A helical minibinder against a HoxA-like transcriptional regulator

The starting design was a 93-residue minibinder of three helices, with the second and third laid against a HoxA-like transcriptional regulator from Gammaproteobacteria. Every structure and outcome described here was computed, and none rests on a binding measurement.

Target sequence: MKILYVENHKAFISAVKREFLSDYDVEVAPDIKSAKAMFNDTYHLVLCDYDLDDGKGTEVVSYIREISATIPIIAASSHEKGNSLLVQAGANIICGKMDFRSLPNCIDRIINEI

Starting binder sequence: NEDIERIERLMYELLELARREGISESLLRFGEAYLVEVVSQLLEIVRRMKSSPSEETREELRREFEKLKRQFYEFREDALKYIERKRELRARQ

The predicted pose of the binder on its target:
Amino acid sequence: MKILYVENHKAFISAVKREFLSDYDVEVAPDIKSAKAMFNDTYHLVLCDYDLDDGKGTEVVSYIREISATIPIIAASSHEKGNSLLVQAGANIICGKMDFRSLPNCIDRIINEI
Amino acid sequence: NEDIERIERLMYELLELARREGISESLLRFGEAYLVEVVSQLLEIVRRMKSSPSEETREELRREFEKLKRQFYEFREDALKYIERKRELRARQ
């Protein structure tokens, strides 16, 4: 399983990959520009933060939804409003940053819904 | 570096508080991994600033250092709020 993780906090990313995503092939996009350039049909799931250095993650989610109506997208912000806006833009479920111990379960759930 | 030493101390204190308040072992392990990552990445930036010849590169490294510091303090603030909410919920039971 190949995951596109859209997040700009490098130390947080490294810890999440080690502790919760070690069984997955994770590629990181640190900003909106990178996420748009990297996204393609080889990814099976997207994790997307709301606050990025070059804007908001809703722009990434909207872009992906123009290309794929069905790819699973998890809203992964620490802020409830950010997660709500990501869902409004097309993310399927929320798994906030402080709930990432549940991230493997969130992934299993969303994959089984397809 | 005084900033890195402060970050280490604050993160250790956060982990001790989290453990005392009954935060799950999986989150405690995550916090320990995060401490290692944030400190090692800050130290690497310092190492690169000492070896970098270009003012442009040094300025970029300085920005990266300040950004990672800000991200740490934001993470710490979020973690403290999470721990406080757990304490409040426990007190109501």
């Amino acid at each position: 399983m190949k995951i596109l993780y859209v997040e700009n906090h490098k130390a947080f990313i490294s810890a999440v990959k080690r502790e919760f995503l070690s069984d997955y092939d994770v590629e990181v996009a640190p900003d909106i520009k990178s996420a748009k350039a990297m996204f393609n049909d080889t990814y099976h799931l997207v994790l997307c933060d709301y606050d990025l250095d070059d804007g908001k993650g809703t722009e990434v989610v909207s872009y992906i939804r123009e290309i794929s109506a069905t790819i699973p997208i998890i809203a992964a912000s620490s802020h409830e409003k950010g997660n709500s806006l990501l869902v409004q833009a097309g993310a399927n479920i929320i798994c906030g940053k402080m709930d990432f111990r549940s991230l493997p379960n969130c992934i299993d759930r969303i994959i089984n819904e397809i | 570096n005084e900033d890195i030493e402060r970050i280490e101390r604050l993160m250790y204190e956060l982990l001790e508080l989290a453990r005392r308040e009954g935060i799950s072992e999986s989150l405690l392990r995550f916090g320990e991994a995060y401490l290692v990552e944030v400190v090692s990445q800050l130290l690497e930036i310092v190492r690169r600033m000492k070896s970098s010849p270009s003012e442009e590169t040094r300025e970029e490294l300085r920005r990266e250092f300040e950004k990672l510091k800000r991200q740490f303090y934001e993470f710490r603030e979020d973690a403290l709020k999470y721990i406080e909410r757990k304490r409040e919920l426990r007190a109501r039971q």

The binder's helix 2 ran along the target helix spanning K10 to F20, setting F30 and Y34 against its hydrophobic face and E37 against R18. Helix 3 reached the target's loops at N8, H9, D53, S78 and M98, while helix 1 stood clear. Each design was made from the baseline, meaning the best sequence so far, and compared with it.

The first substitution was F75->I in helix 3, where the phenylalanine had packed against the target's F12 and M98. The variant was predicted to preserve affinity and was not carried forward. Isoleucine kept F12 but lost M98, and small contact gains elsewhere came with the loss of the binder's L27 contact with target R101. A smaller hydrophobe apparently sufficed here.

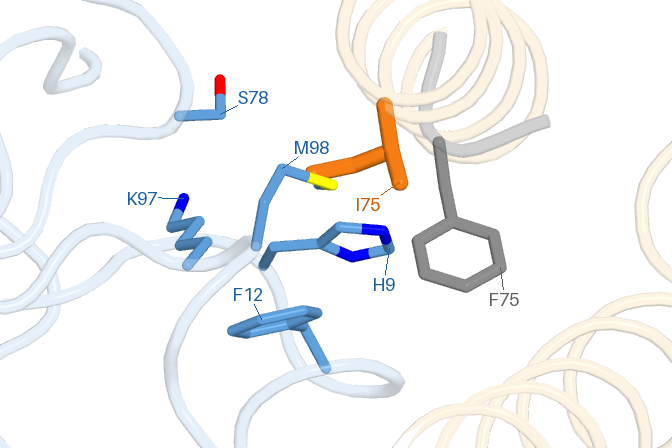
F75->I near target H9, F12 and M98, with the old side chain gray, the new one orange and target residues blue. Each close-up shows one of several predicted models, with close polar atoms joined by dashes; a bond that most other predictions lack is treated as absent in the text.

D78->P and Y82->G came together in helix 3. The aspartate had hydrogen-bonded to target S78, and the tyrosine had rested on target M98. Basically, the pair pushed predicted binding far downward and was dropped. Proline touched M98 instead of S78, and glycine made no steady contact. Both residues tend to destabilize helices, so the cost may have come from the backbone as well as the lost contacts.

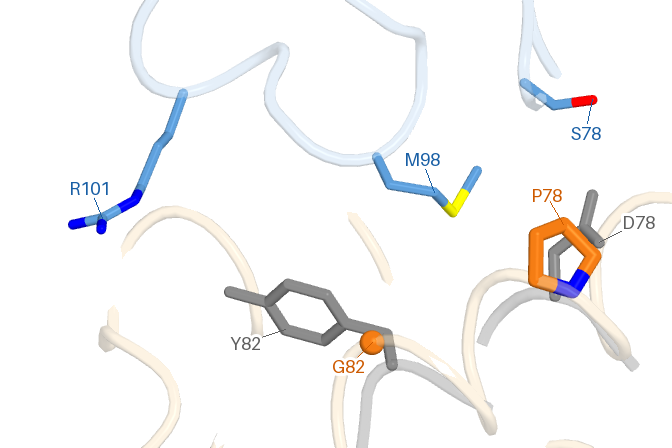
D78->P and Y82->G with target S78, M98 and R101.

L27->M changed a helix 2 leucine that had lain against target R101. For this variant, the modelled interface bound better, and it became the baseline. Methionine kept R101 and also reached target M98, probably because its longer, flexible chain could span the two. Helix 3 gained contacts too: binder D78 packed against target S78, Y82 hydrogen-bonded to target D99, and R85 formed a salt bridge with target E80.

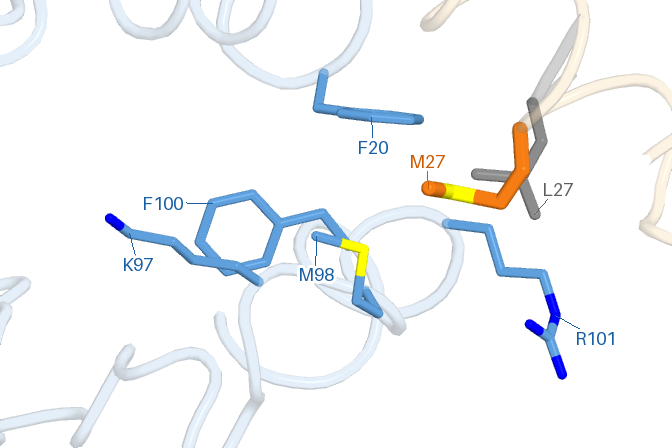
L27->M among target F20, M98, F100 and R101.

The next design combined E37->M and Q71->M. The glutamate had lain over target A11 and S14 and paired with R18, while the glutamine in helix 3 had hydrogen-bonded to the backbone of target N8 and touched H9. The pair was expected to leave the binder holding the target far less tightly, and was discarded. No reliable bound arrangement emerged. Methionine can replace neither polar interaction, which is a plausible cause, though the two losses could not be separated.

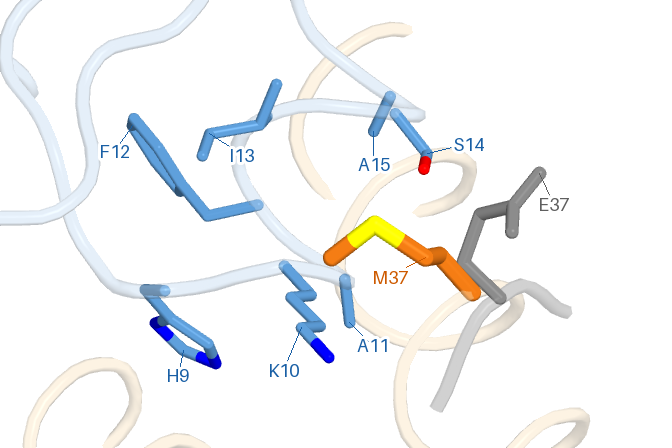
E37->M, laid onto the baseline's pose, beside target A11, S14 and A15.

F30->Q was paired with F75->Y. The binder's F30 had nestled among target F12, A15, V16, E19 and F20, and its F75 against F12 and M98. All told, the variant was predicted to bind far more weakly and was rejected. It too could not be placed on the target with confidence. Both substitutions brought polar groups to a largely hydrophobic surface, where shedding their water would probably be costly.

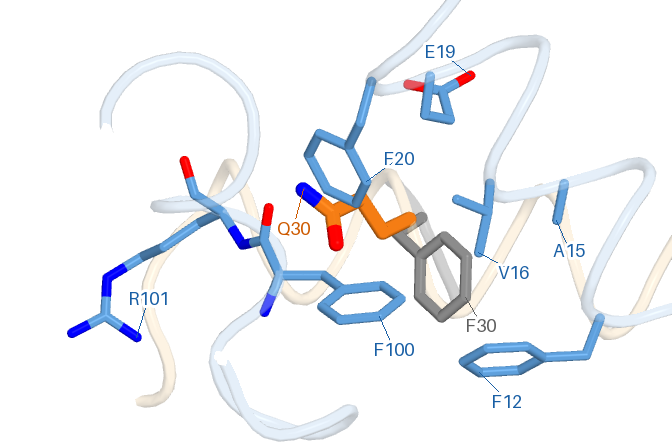
F30->Q, laid onto the baseline's pose, among target F12, A15, V16 and F20.

K67->L replaced a helix 3 lysine that had formed a salt bridge with target D53. The substitution was computed to be affinity-preserving, and the baseline stood. Leucine made no lasting contact, so the bridge seemed to be worth little, as is common for charge pairs exposed to solvent.

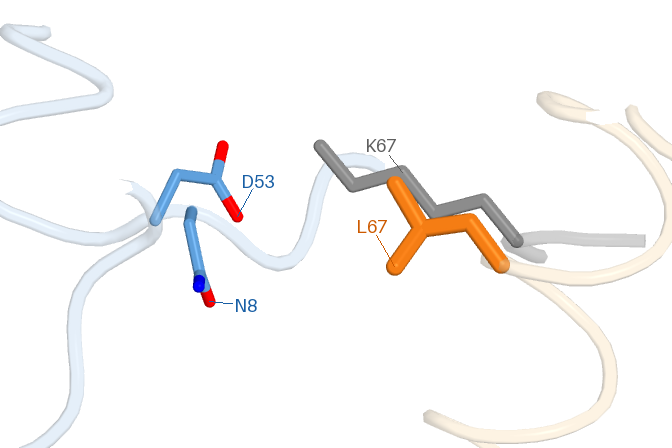
K67->L near target N8 and D53.

Q71->R altered the glutamine that had bonded to the target's N8 backbone and leaned on H9. This pushed predicted binding downward, and the glutamine was kept. Arginine still touched H9 and gained a salt bridge to target D53, but the backbone hydrogen bond was gone. The likely reading is that a well-placed amide was worth more than another charge pair with D53.

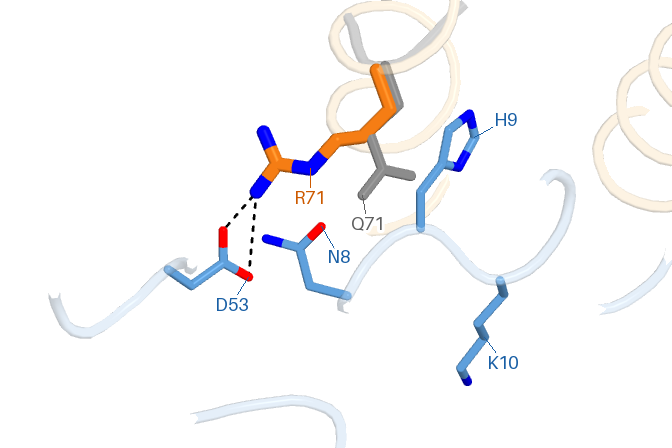
Q71->R with target N8, H9 and D53.

F30->Y added a hydroxyl to the ring seated among target F12, A15, V16, E19 and F20. The modelled interface bound far worse, and the design was set aside. Tyrosine kept F12, V16 and F20, but traded A15 and E19 for target F100. Farther off, binder V38 lost target A11, Q41 lost K10, and Q71 lost its bond to the N8 backbone. The site probably had no place for a polar group, so the ring shifted and unsettled the rest. That would also fit the earlier design carrying glutamine here.

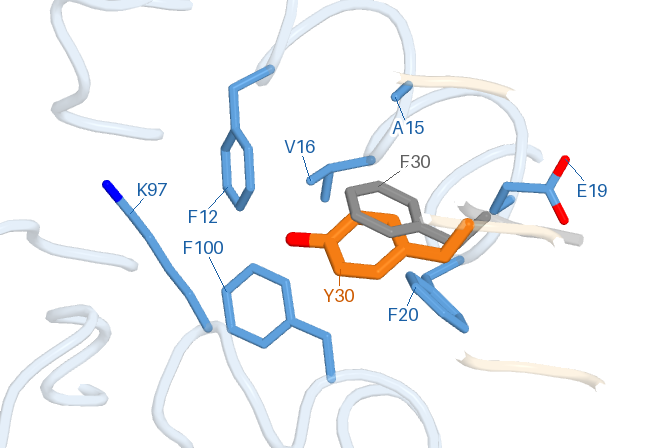
F30->Y among target F12, V16, F20 and F100.

V36->E and Q41->M were made together in helix 2. The valine had only grazed target R18, and the baseline's glutamine had lain against target K10 and A11. The pair was expected to leave the binder gripping more tightly, and it became the baseline, with M27 retained. E36 joined E37 in pairing with R18, while M41 covered K10 and A11. Binder E37 also gained target A15, although the bridge from R85 to target E80 disappeared. Better charge matching and a greasier cover for alanine and the lysine stem could each have helped; neither was tested alone.

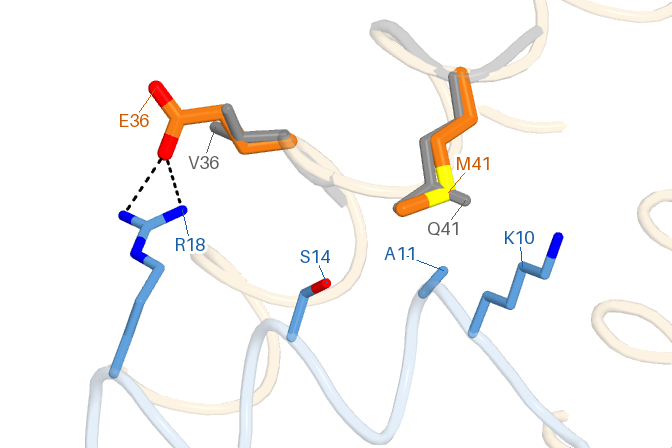
V36->E and Q41->M with target K10, A11, S14 and R18.

E37->A and M41->N shortened two side chains on that same helix. The glutamate had touched target A11, S14 and A15 and paired with R18, and the methionine had covered K10 and A11. Overall, the variant was predicted to bind more weakly and was not kept. Alanine retained only A11, and asparagine scarcely reached it. Binder A33 picked up target A15, but that apparently did not make up for the lost packing and salt bridge.

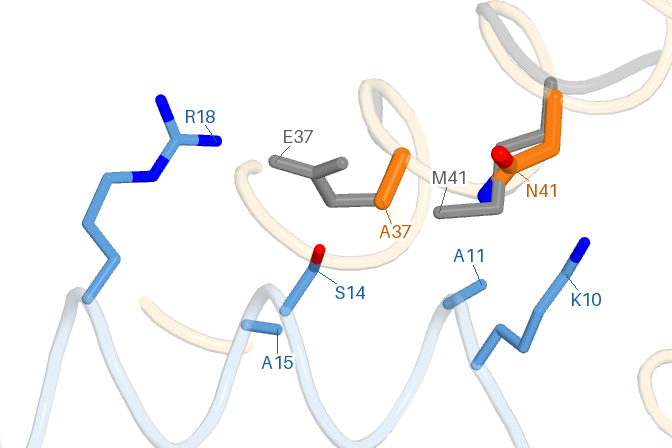
E37->A and M41->N beside target K10, A11, A15 and R18.

Y12->D in the binder's helix 1 and M49->I in helix 2 changed residues that had made no steady contact with the target. The variant came out as affinity-preserving in the prediction and was not adopted. The new side chains also stayed off the interface, which probably explains the indifference.

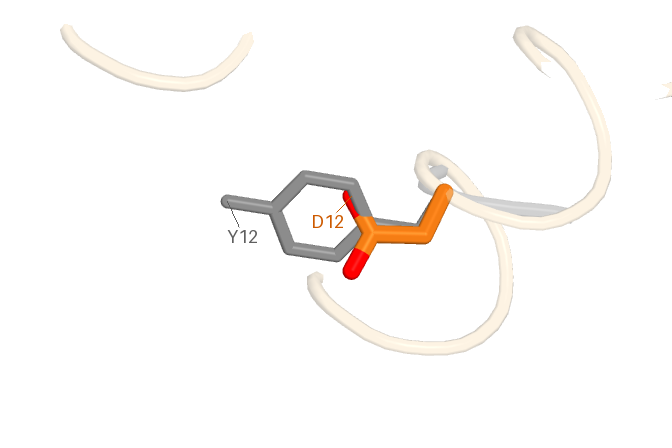
Y12->D in the binder, with no target residue close enough to draw.

R29->M was combined with M41->L, both in helix 2. The arginine had brushed target E19, and the methionine had packed against target K10 and A11. Basically, predicted binding moved downward, so the baseline stayed. The replacements made much the same contacts, while binder A79 lost a contact it had with target M98. These contacts did not clearly explain the decline. Losing a positive charge near E19, or putting a branched side chain at 41, might have contributed.

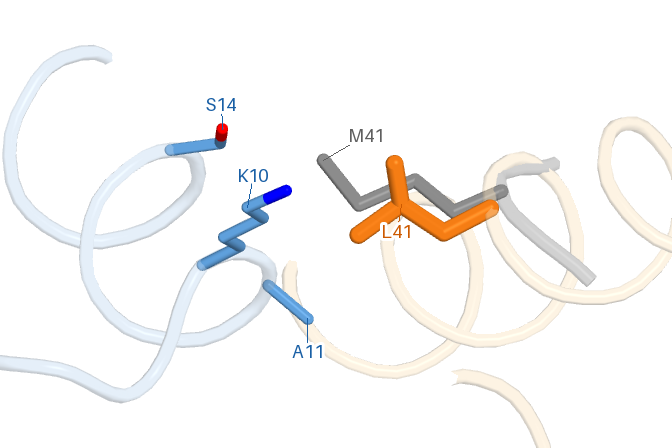
M41->L beside target K10, A11 and S14.

R29->K came with Y34->L. The arginine had made only glancing contact with target E19, while the tyrosine had hydrogen-bonded to target H9 and packed against H9, A11 and F12. For this variant, the computed interface bound worse, and it was dropped. Lysine settled against E19, and binder E64 gained a salt bridge to target K10. Leucine touched A11, F12 and A15 but lost H9 altogether. That loss was the more obvious suspect, although both weaker designs involving position 29 had also given up its arginine.

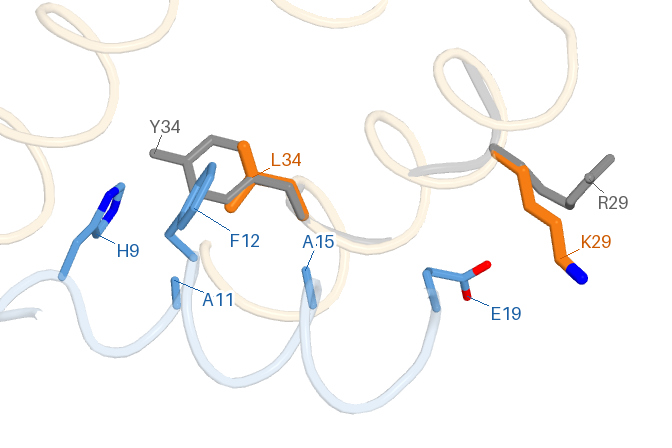
Y34->L and R29->K with target H9, A11, F12, A15 and E19.

E66->R reversed the charge of a helix 3 residue that had no regular contact with the target. It was expected to leave binding about as tight, and was not carried forward. Arginine found no partner either, so the charge here seemed unimportant.

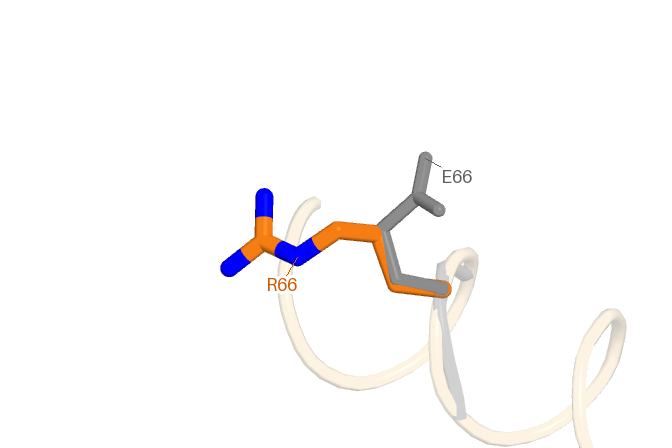
E66->R in the binder, with no target residue within drawing range.

S26->D changed a serine near the start of helix 2 that had skimmed target F20 and R101. All told, the variant was predicted to bind no differently, and the serine stayed. Aspartate packed against R101 without forming a salt bridge, which may be why the opposite charge brought no gain.

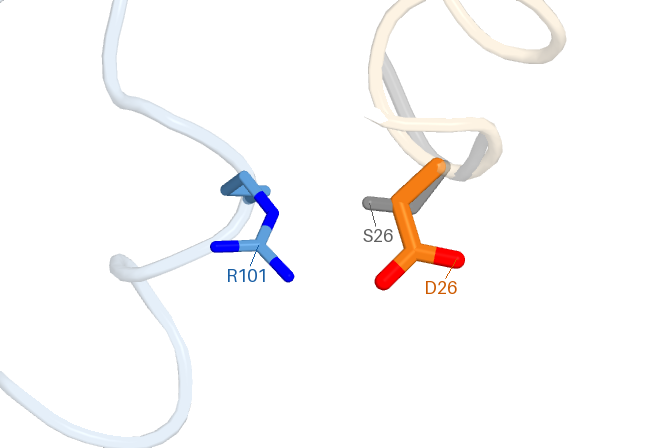
S26->D beside target R101.

I7->V in helix 1 and L43->R in helix 2 replaced residues lying away from the target. The pair was computed to preserve affinity and was not retained. Neither new residue reached the interface. Binder A33 gained target A15 and Q71 another hydrogen bond to N8, while A79 lost M98, apparently with no net effect.

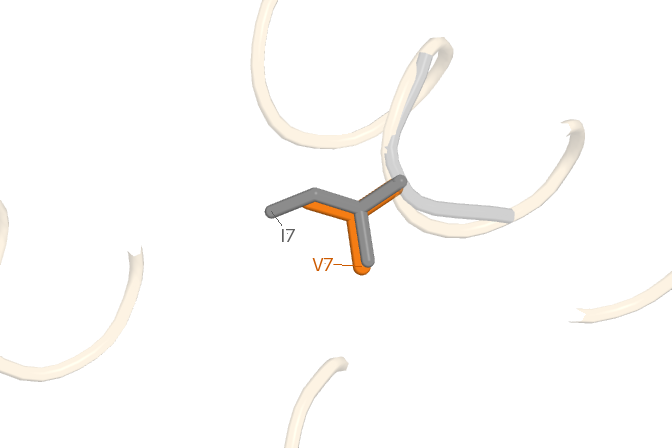
I7->V in the binder, with no target residue near enough to show.

S26->D and E66->R were then combined, replacing the serine at the edge of target F20 and R101 and the glutamate clear of the interface. Together they moved predicted binding essentially nowhere, and the baseline held. The aspartate only skimmed F20 and R101, and the arginine again had no target partner, consistent with their separate results.

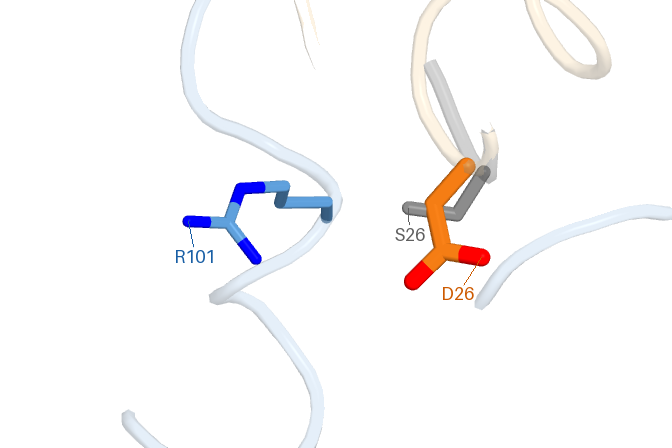
S26->D from the combined design, with target R101.

S24->P, in the loop before helix 2, was paired with V38->L within that helix. The serine had touched target R101 and the valine target A11. The modelled interface bound about equally well, and the pair was not kept. Both replacements held the same partners, while binder E64 gained a salt bridge to target K10 and E37 lost A15. Proline was probably easier to accommodate in this loop than inside helix 3.

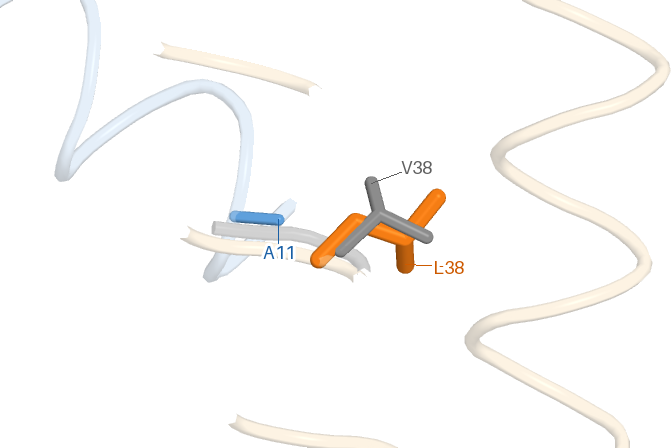
V38->L against target A11.

The best design overall carried L27->M, V36->E and Q41->M. It was predicted to bind far better than the start, with a confidently modelled interface.

Final binder sequence: NEDIERIERLMYELLELARREGISESMLRFGEAYLEEVVSMLLEIVRRMKSSPSEETREELRREFEKLKRQFYEFREDALKYIERKRELRARQ

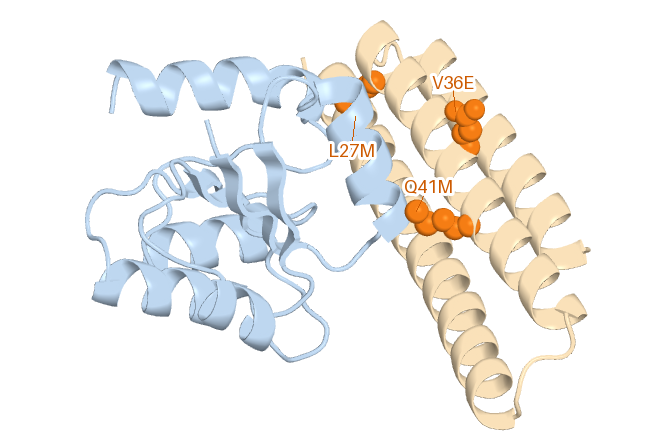
The final complex, with the target pale blue, the binder pale orange and the side chains that differ from the start as orange spheres.

For this target, the predictions favor a hydrophobic center with well-placed polar groups around it. The clearest requirement is phenylalanine at binder position 30, against target F12, A15, V16 and F20, where even tyrosine was costly. Methionine is favored at 27, reaching target M98 and R101, as is glutamine at 71, bonding to the target's N8 backbone. Position 75 accepts either phenylalanine or isoleucine against target F12.

On the less direct evidence of paired substitutions, the predictions also favor tyrosine at binder position 34 for target H9, glutamates at 36 and 37 for R18, and methionine at 41 over K10 and A11. They argue against polar groups in the hydrophobic center, shortened side chains at 37 and 41, and helix breakers where D78 and Y82 meet the target's loops. Salt bridges to target D53 and substitutions away from the interface are expected to offer little.